The target was the antibiotic biosynthesis monooxygenase from Chloroflexota.

Target sequence: MEVPIVITEVAIFTALPGKDDQLGHAILQGLDIVRQHSECITAHATRCIEQPGRYMVNIVWTSLEAHTVDFRGGPLFPQWRGYIDGLIEGSAEIFHYQPF

Starting nanobody sequence: QVQLVESGGGLVQAGGSLRLSCAASGSIIGTNSNGWYRQAPGKQRELVAAIARGGRIAYADSVKGRFTLSRDNAKNTVYLQMNSLKPEDTAVYYCNVHGKVEYWGQGTQVTVSS

This is the structural model for those sequences.
Amino acid sequence: MEVPIVITEVAIFTALPGKDDQLGHAILQGLDIVRQHSECITAHATRCIEQPGRYMVNIVWTSLEAHTVDFRGGPLFPQWRGYIDGLIEGSAEIFHYQPF
Amino acid sequence: QVQLVESGGGLVQAGGSLRLSCAASGSIIGTNSNGWYRQAPGKQRELVAAIARGGRIAYADSVKGRFTLSRDNAKNTVYLQMNSLKPEDTAVYYCNVHGKVEYWGQGTQVTVSS
Repeated sequence: MEVPIVITEVAIFTALPGKDDQLGHAILQGLDIVRQHSECITAHATRCIEQPGRYMVNIVWTSLEAHTVDFRGGPLFPQWRGYIDGLIEGSAEIFHYQPF
Repeated sequence: QVQLVESGGGLVQAGGSLRLSCAASGSIIGTNSNGWYRQAPGKQRELVAAIARGGRIAYADSVKGRFTLSRDNAKNTVYLQMNSLKPEDTAVYYCNVHGKVEYWGQGTQVTVSS
């Protein structure tokens, strides 16, 4: 049986005007929810230096489907959204990366 | 204070094997994700192998089939069995426990000679 290869989710969030610090705090609280997921390996966030209301979230998953199916279709997803909704401009920019 | 201590590193010839151990001083292994990372001189630290909270294990592609991660919750210890070692596996290997608080060990040197 082939063993899964780690996958890194990179998500970019941009705060609504006046919400820079609120979004940052909400992301950190929301990542505590993400870390509860059985298939989450790590979750971290950093703030863009050039645009302080722009944040990068890096989450390592056991598979692509762990994020795109299991997390997004599971009970933790609405809890995560509960922290972020109302604070972001537009939608997050999300891509997945594998080691090369 | 919780500490992670790696052991089992050393010098080995290419094709050889090593078994790394990571012992925690507190009960943090079985309830968090755990990982092994490595950093070679002049390179960024990279994830080698990890076990998620649910118990699924995943690897970097470069070590798949050669390295095996295991966990002993009773001993509060994570292991990395490294087989078929290559010179490019030479690095300092770090143990990590990731949760709300993140813990790192001090690292153990692995050197693979050709």

All structures, and all judgments of whether binding rose, fell or held, were computed rather than measured.

## Variant 1

Together, A52S, K100E and E102D were strongly disfavored by the calculation. No reliable complex emerged. In the starting binder, CDR2 Ala52 had rested against target Glu39, while CDR3 Lys100 formed a salt bridge with target Asp32 and Glu102 hydrogen-bonded to target His44. Reversing the charge beside Asp32 was a plausible, though unisolated, cause.

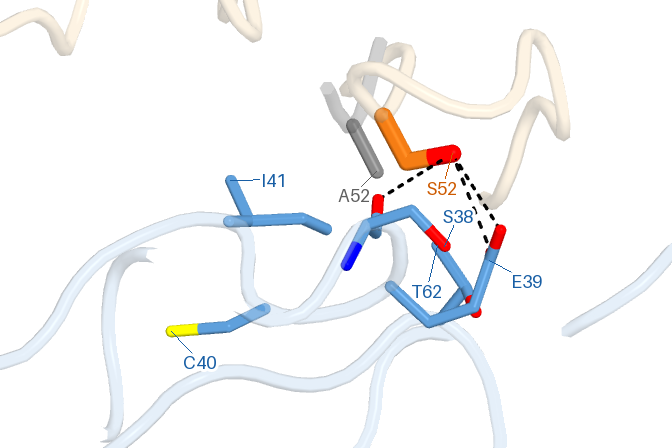
A52S beside target Glu39 and Ile41, with the old side chain gray, the new one orange and target residues blue. Only one of the repeated predictions is pictured each time, with dashes for its possible hydrogen bonds; the description keeps to bonds found in a majority of the models.

## Variant 2

Predicted affinity increased with I57P and Y59V in CDR2, and this variant became the working design. Pro57 packed against target Val3, which isoleucine had only grazed. Val59 preserved tyrosine's contact with Val3 and its backbone hydrogen bonds to target Pro4 and Val6, so the aromatic ring appeared dispensable. Both new residues restrict backbone motion and may have steadied this pairing.

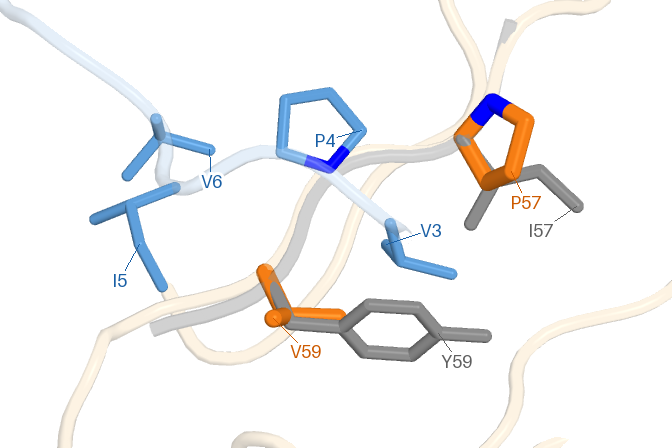
Y59V and I57P alongside target Val3 to Val6.

## Variant 3

R53Y, A58S and G99P sharply decreased predicted affinity, leaving no trustworthy pose. Binder Arg53 had contacted target Gln36, Ala58 had nestled among target Pro4, Val6 and Thr62, and Gly99 had brushed target Arg35. A hydroxyl in the largely nonpolar site or a proline constraining CDR3 could have been responsible.

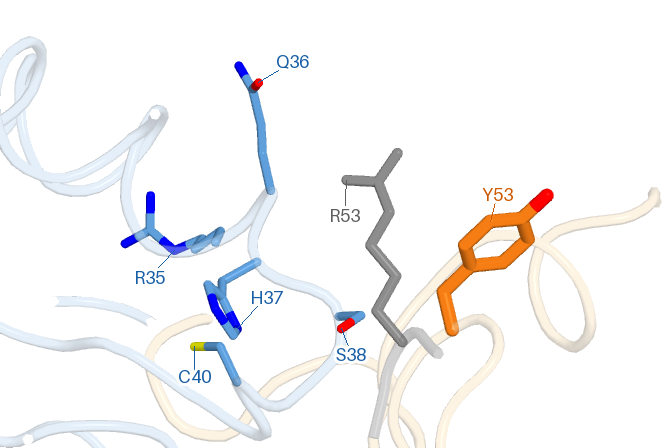
R53Y near target Arg35 and Gln36, with the variant overlaid on the earlier pose.

## Variant 4

The calculation heavily disfavored A52G, A58V and G99W, and could not place the binder confidently. Glycine removed the methyl group that had touched target Glu39. Valine may have crowded target Pro4, Val6 and Thr62, and tryptophan may have fitted poorly near target Arg35, but these effects were inseparable.

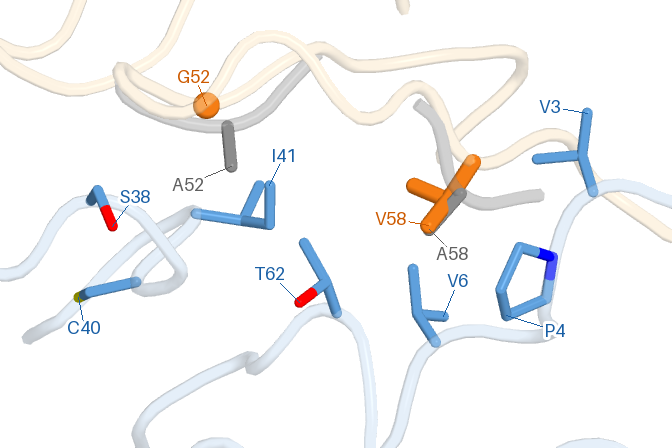
A58V and A52G with target Pro4, Val6, Ile41 and Thr62.

## Variant 5

G54H and R56H caused a large decrease in predicted affinity. Binder His54 touched target Ser38 but lacked glycine's backbone hydrogen bond to it. His56 traded arginine's salt bridge with target Glu39 for a hydrogen bond and lost contact with target Thr62. This CDR2 turn may have needed glycine's flexibility, arginine's charge, or both.

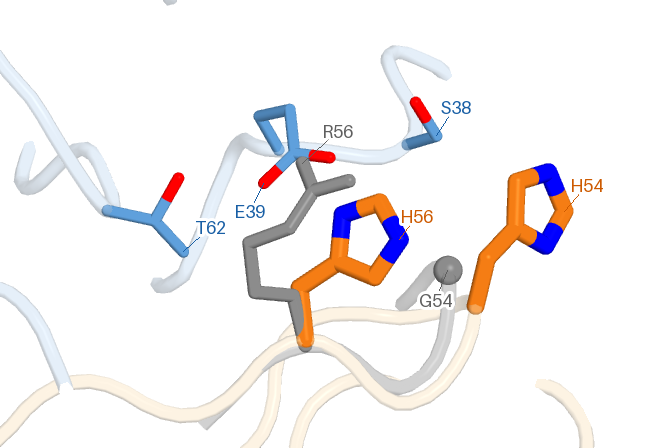
R56H and G54H facing target Ser38, Glu39 and Thr62.

## Variant 6

R53K, G99N and E102D were favored by the calculation and entered the working design. Asn99 made a backbone hydrogen bond to the target's helical Arg35, which glycine had scarcely reached, and the shorter Asp102 kept the bond to target His44. Lys53 gave up packing against target Gln36 for light contacts in that area. The added bond may have contributed, although no replacement was tested alone.

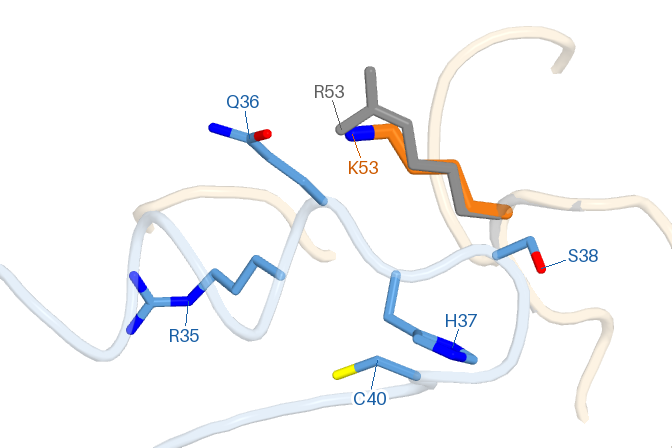
R53K near target Arg35, Gln36, Ser38 and Cys40.

## Variant 7

With A52G, N96T and V101E, predicted affinity increased, and all three were carried forward. The contacts did not explain why. Gly52 lost alanine's packing against target Glu39, and CDR3 positions 96 and 101 had no persistent target contact before or after. Binder His98 gained packing against target Ile41 but lost hydrogen bonds to target Arg35 and Ala43, while Pro57 loosened from target Val3. A52G had also appeared in variant 4, showing that a disfavored combination can contain an acceptable replacement.

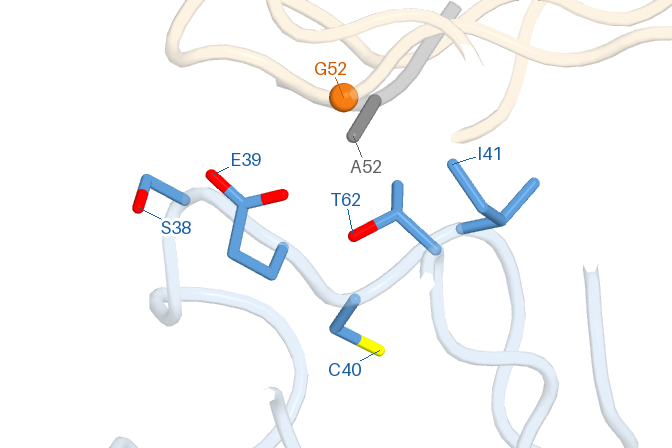
A52G amid target Ser38, Glu39, Ile41 and Thr62.

## Variant 8

S33W, V59L and D102L were strongly disfavored, with no dependable complex predicted. Ser33 in CDR1 had lain against target Ile41 and hydrogen-bonded to its backbone, an arrangement that bulky tryptophan probably could not copy. Leu102 could not supply aspartate's side-chain bond to target His44. The effect of Leu59, where valine had met target Val3, remained unclear.

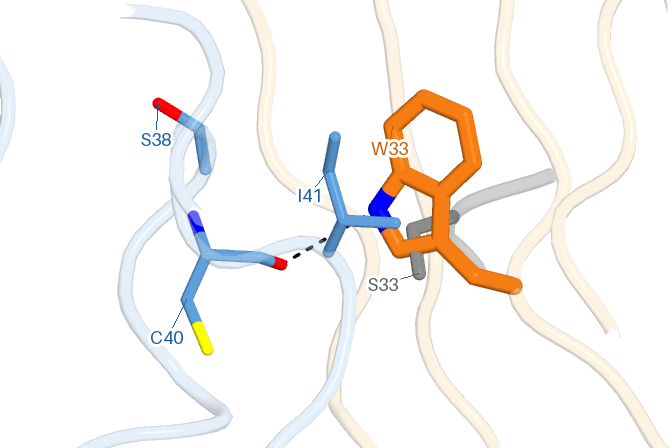
S33W beside target Ser38, Cys40 and Ile41.

## Variant 9

Predicted affinity decreased with G52A, P57N and V59E. Ala52 regained contact with target Glu39, Asn57 remained peripheral like proline, and Glu59 kept the backbone pairing with target Pro4 and Val6. However, binder Lys64 lost its packing against target Ile5. A charge beside this nonpolar stretch, or the loss of proline's rigidity, may have been costly.

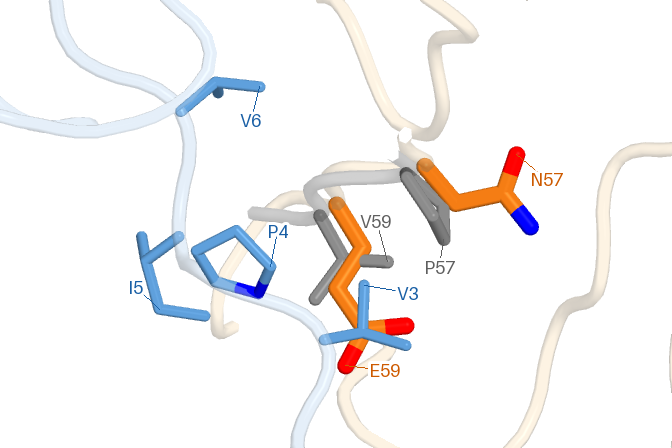
V59E and P57N alongside target Val3 to Val6.

## Variant 10

I51E, G54H and K100E greatly lowered predicted affinity, and the pose became uncertain. Binder Ile51 had hardly touched target Ile41, so a charge there may instead have disturbed the nanobody's own packing. The other replacements, both seen in earlier disfavored variants, threatened the backbone bond to target Ser38 and the salt bridge to target Asp32.

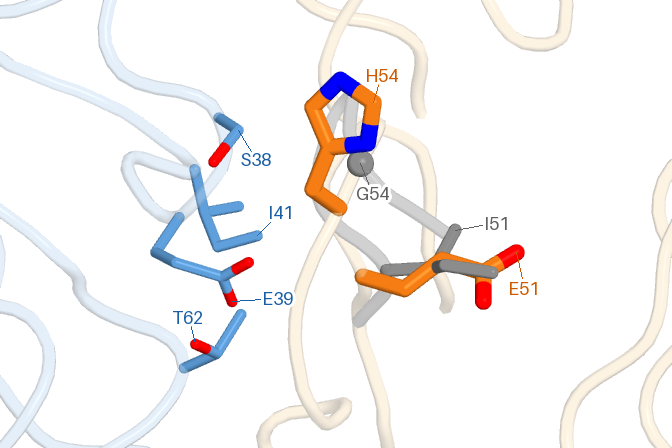
G54H and I51E near target Ser38 and Ile41, overlaid on the earlier pose.

## Variant 11

The calculation strongly disfavored N34S and G52F and found no convincing binding mode. Binder Asn34 and Gly52 had both only skimmed target Ile41, with Gly52 also near target Ser38 and Thr62. A phenyl ring may not have fitted there, although an effect of Ser34 on CDR1 could not be excluded.

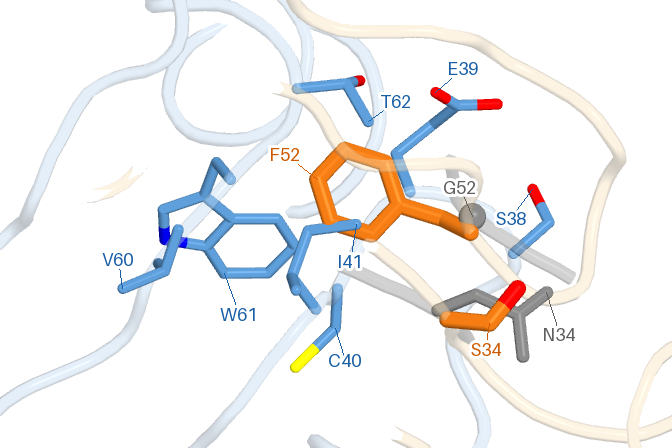
G52F and N34S near target Ser38, Ile41 and Thr62, overlaid on the earlier pose.

## Variant 12

S33V and K100R brought a steep decrease in predicted affinity. Val33 still touched target Ile41 but had no hydroxyl to bond to its backbone, and binder His98 lost its packing there. Arg100 retained the salt bridge with target Asp32 while placing positive charge near target Arg35. Either the missing bond or repulsion could have made these modest replacements expensive.

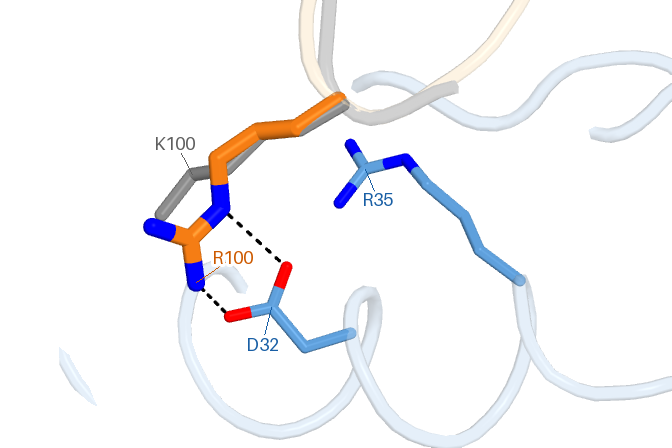
K100R with target Asp32 and Arg35.

## Variant 13

I51M and A58D were heavily disfavored by the calculation, which yielded no reliable pose. Binder Ile51 had been marginal to the interface, whereas Ala58 had sat against target Pro4, Val6 and Thr62. Burying a carboxylate in that mostly nonpolar site seemed the likelier problem.

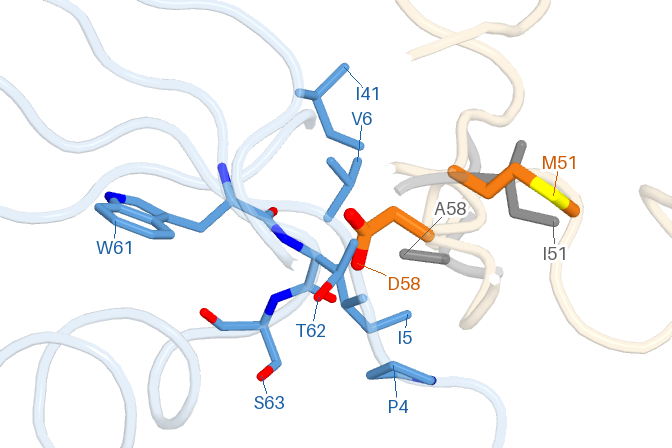
A58D and I51M near target Pro4, Val6, Ile41 and Thr62, overlaid on the earlier pose.

## Variant 14

Predicted affinity fell sharply with S33R, I51L and N99D. Arg33 exchanged serine's bond to the target Ile41 backbone for bonds to those of Arg35 and Cys40, while binder positions 51 and 99 made only slight contact before and after. Binder Arg56 gained a salt bridge to target Glu39, and Pro57 packed against target Val3. Yet Lys53 and Gly54 lost their bonds to the target backbone at Arg35 and Ser38, and Lys100 stopped packing against target Asp32. The long arginine may have displaced better interactions than it created.

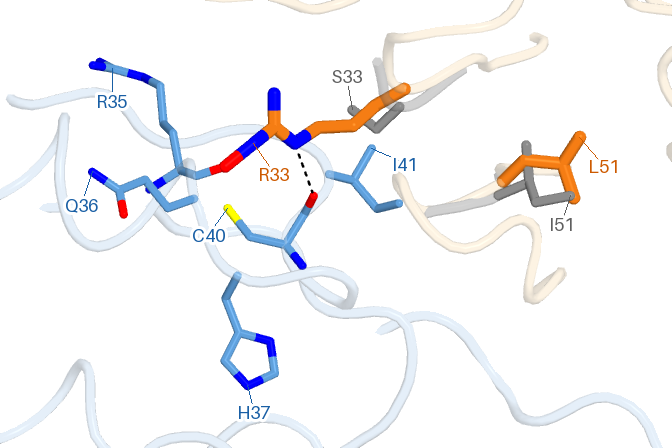
S33R and I51L with target Arg35, Cys40 and Ile41.

## Variant 15

G52D, A58F and D102Y were strongly disfavored, and no credible complex was computed. Each enlarged a binder residue: Gly52 near target Ser38, Ala58 against target Val6, and Asp102, the hydrogen-bond partner of target His44. Crowding at any of these sites was plausible.

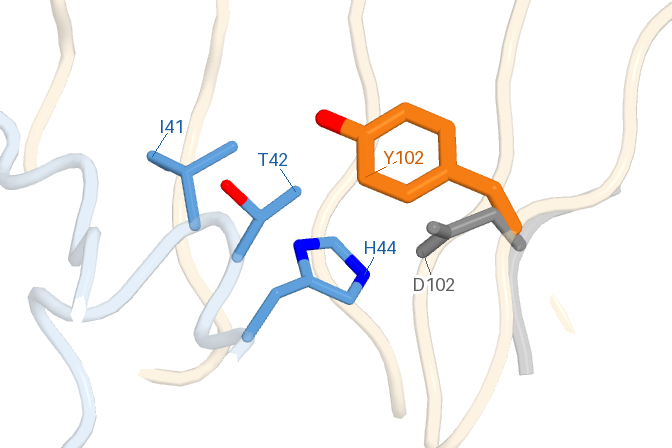
D102Y near target Ile41, Thr42 and His44, overlaid on the earlier pose.

## Variant 16

A50M, I51A and R56A greatly decreased predicted affinity, and the binder adopted a different pose. Ala50 had rested on target Ile41, but Met50 met target Phe77 and Pro78, with Ala51 grazing the latter. Ala56 made no lasting contact, whereas arginine had touched target Glu39. Added bulk and the lost contact may have destabilized the original arrangement.

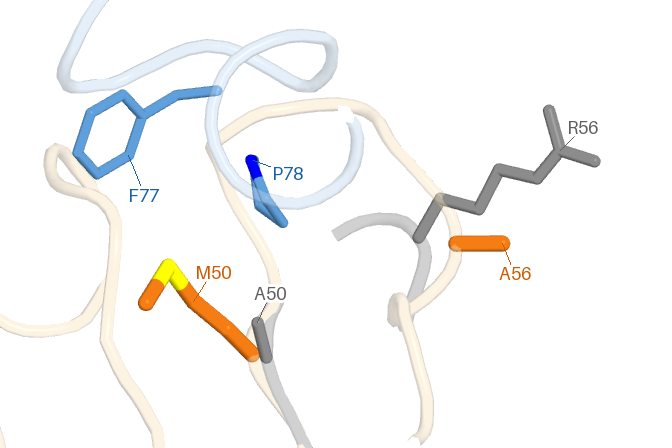
A50M and R56A with target Phe77 and Pro78, the old binder overlaid on the new pose.

## The resulting design

The best design was variant 7, which carried A52G, R53K, I57P, Y59V, N96T, G99N, V101E and E102D. Its interface was confidently modelled, and its predicted affinity was far above that of the start.

Final sequence: QVQLVESGGGLVQAGGSLRLSCAASGSIIGTNSNGWYRQAPGKQRELVAAIGKGGRPAVADSVKGRFTLSRDNAKNTVYLQMNSLKPEDTAVYYCTVHNKEDYWGQGTQVTVSS

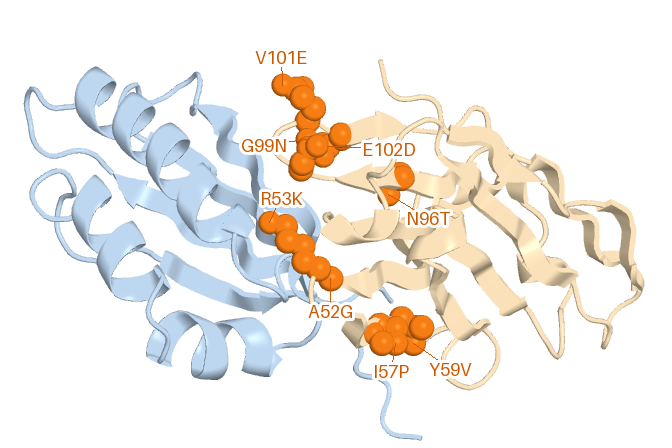
The final complex, with the target pale blue, the binder pale orange and side chains that differ from the start as orange spheres.

The predictions favored small binder residues around the target loop from Ser38 to Ile41: a hydrogen-bonding Ser33, a compact Ala50, and glycine at 52 and 54, although alanine was also accommodated at 52. Nearby, Lys53 bonded to the target backbone and the long Arg56 lay against target Glu39. Along target Val3 to Val6, they favored Pro57, Ala58 and the backbone pairing of Val59, supported by framework Leu47, Asp61 and Lys64. In CDR3, they favored lysine at 100 opposite target Asp32 and an acidic residue at 102 for target His44, with His98 covering target Ile41 and Thr42.

The calculation disfavored variants that added substantial bulk at binder positions 33, 50, 52 or 54, replaced Ala58, reversed the charge at 100, or removed the hydroxyl at 33 or the carboxylate at 102. Because replacements always came in groups, each of these preferences remained an inference.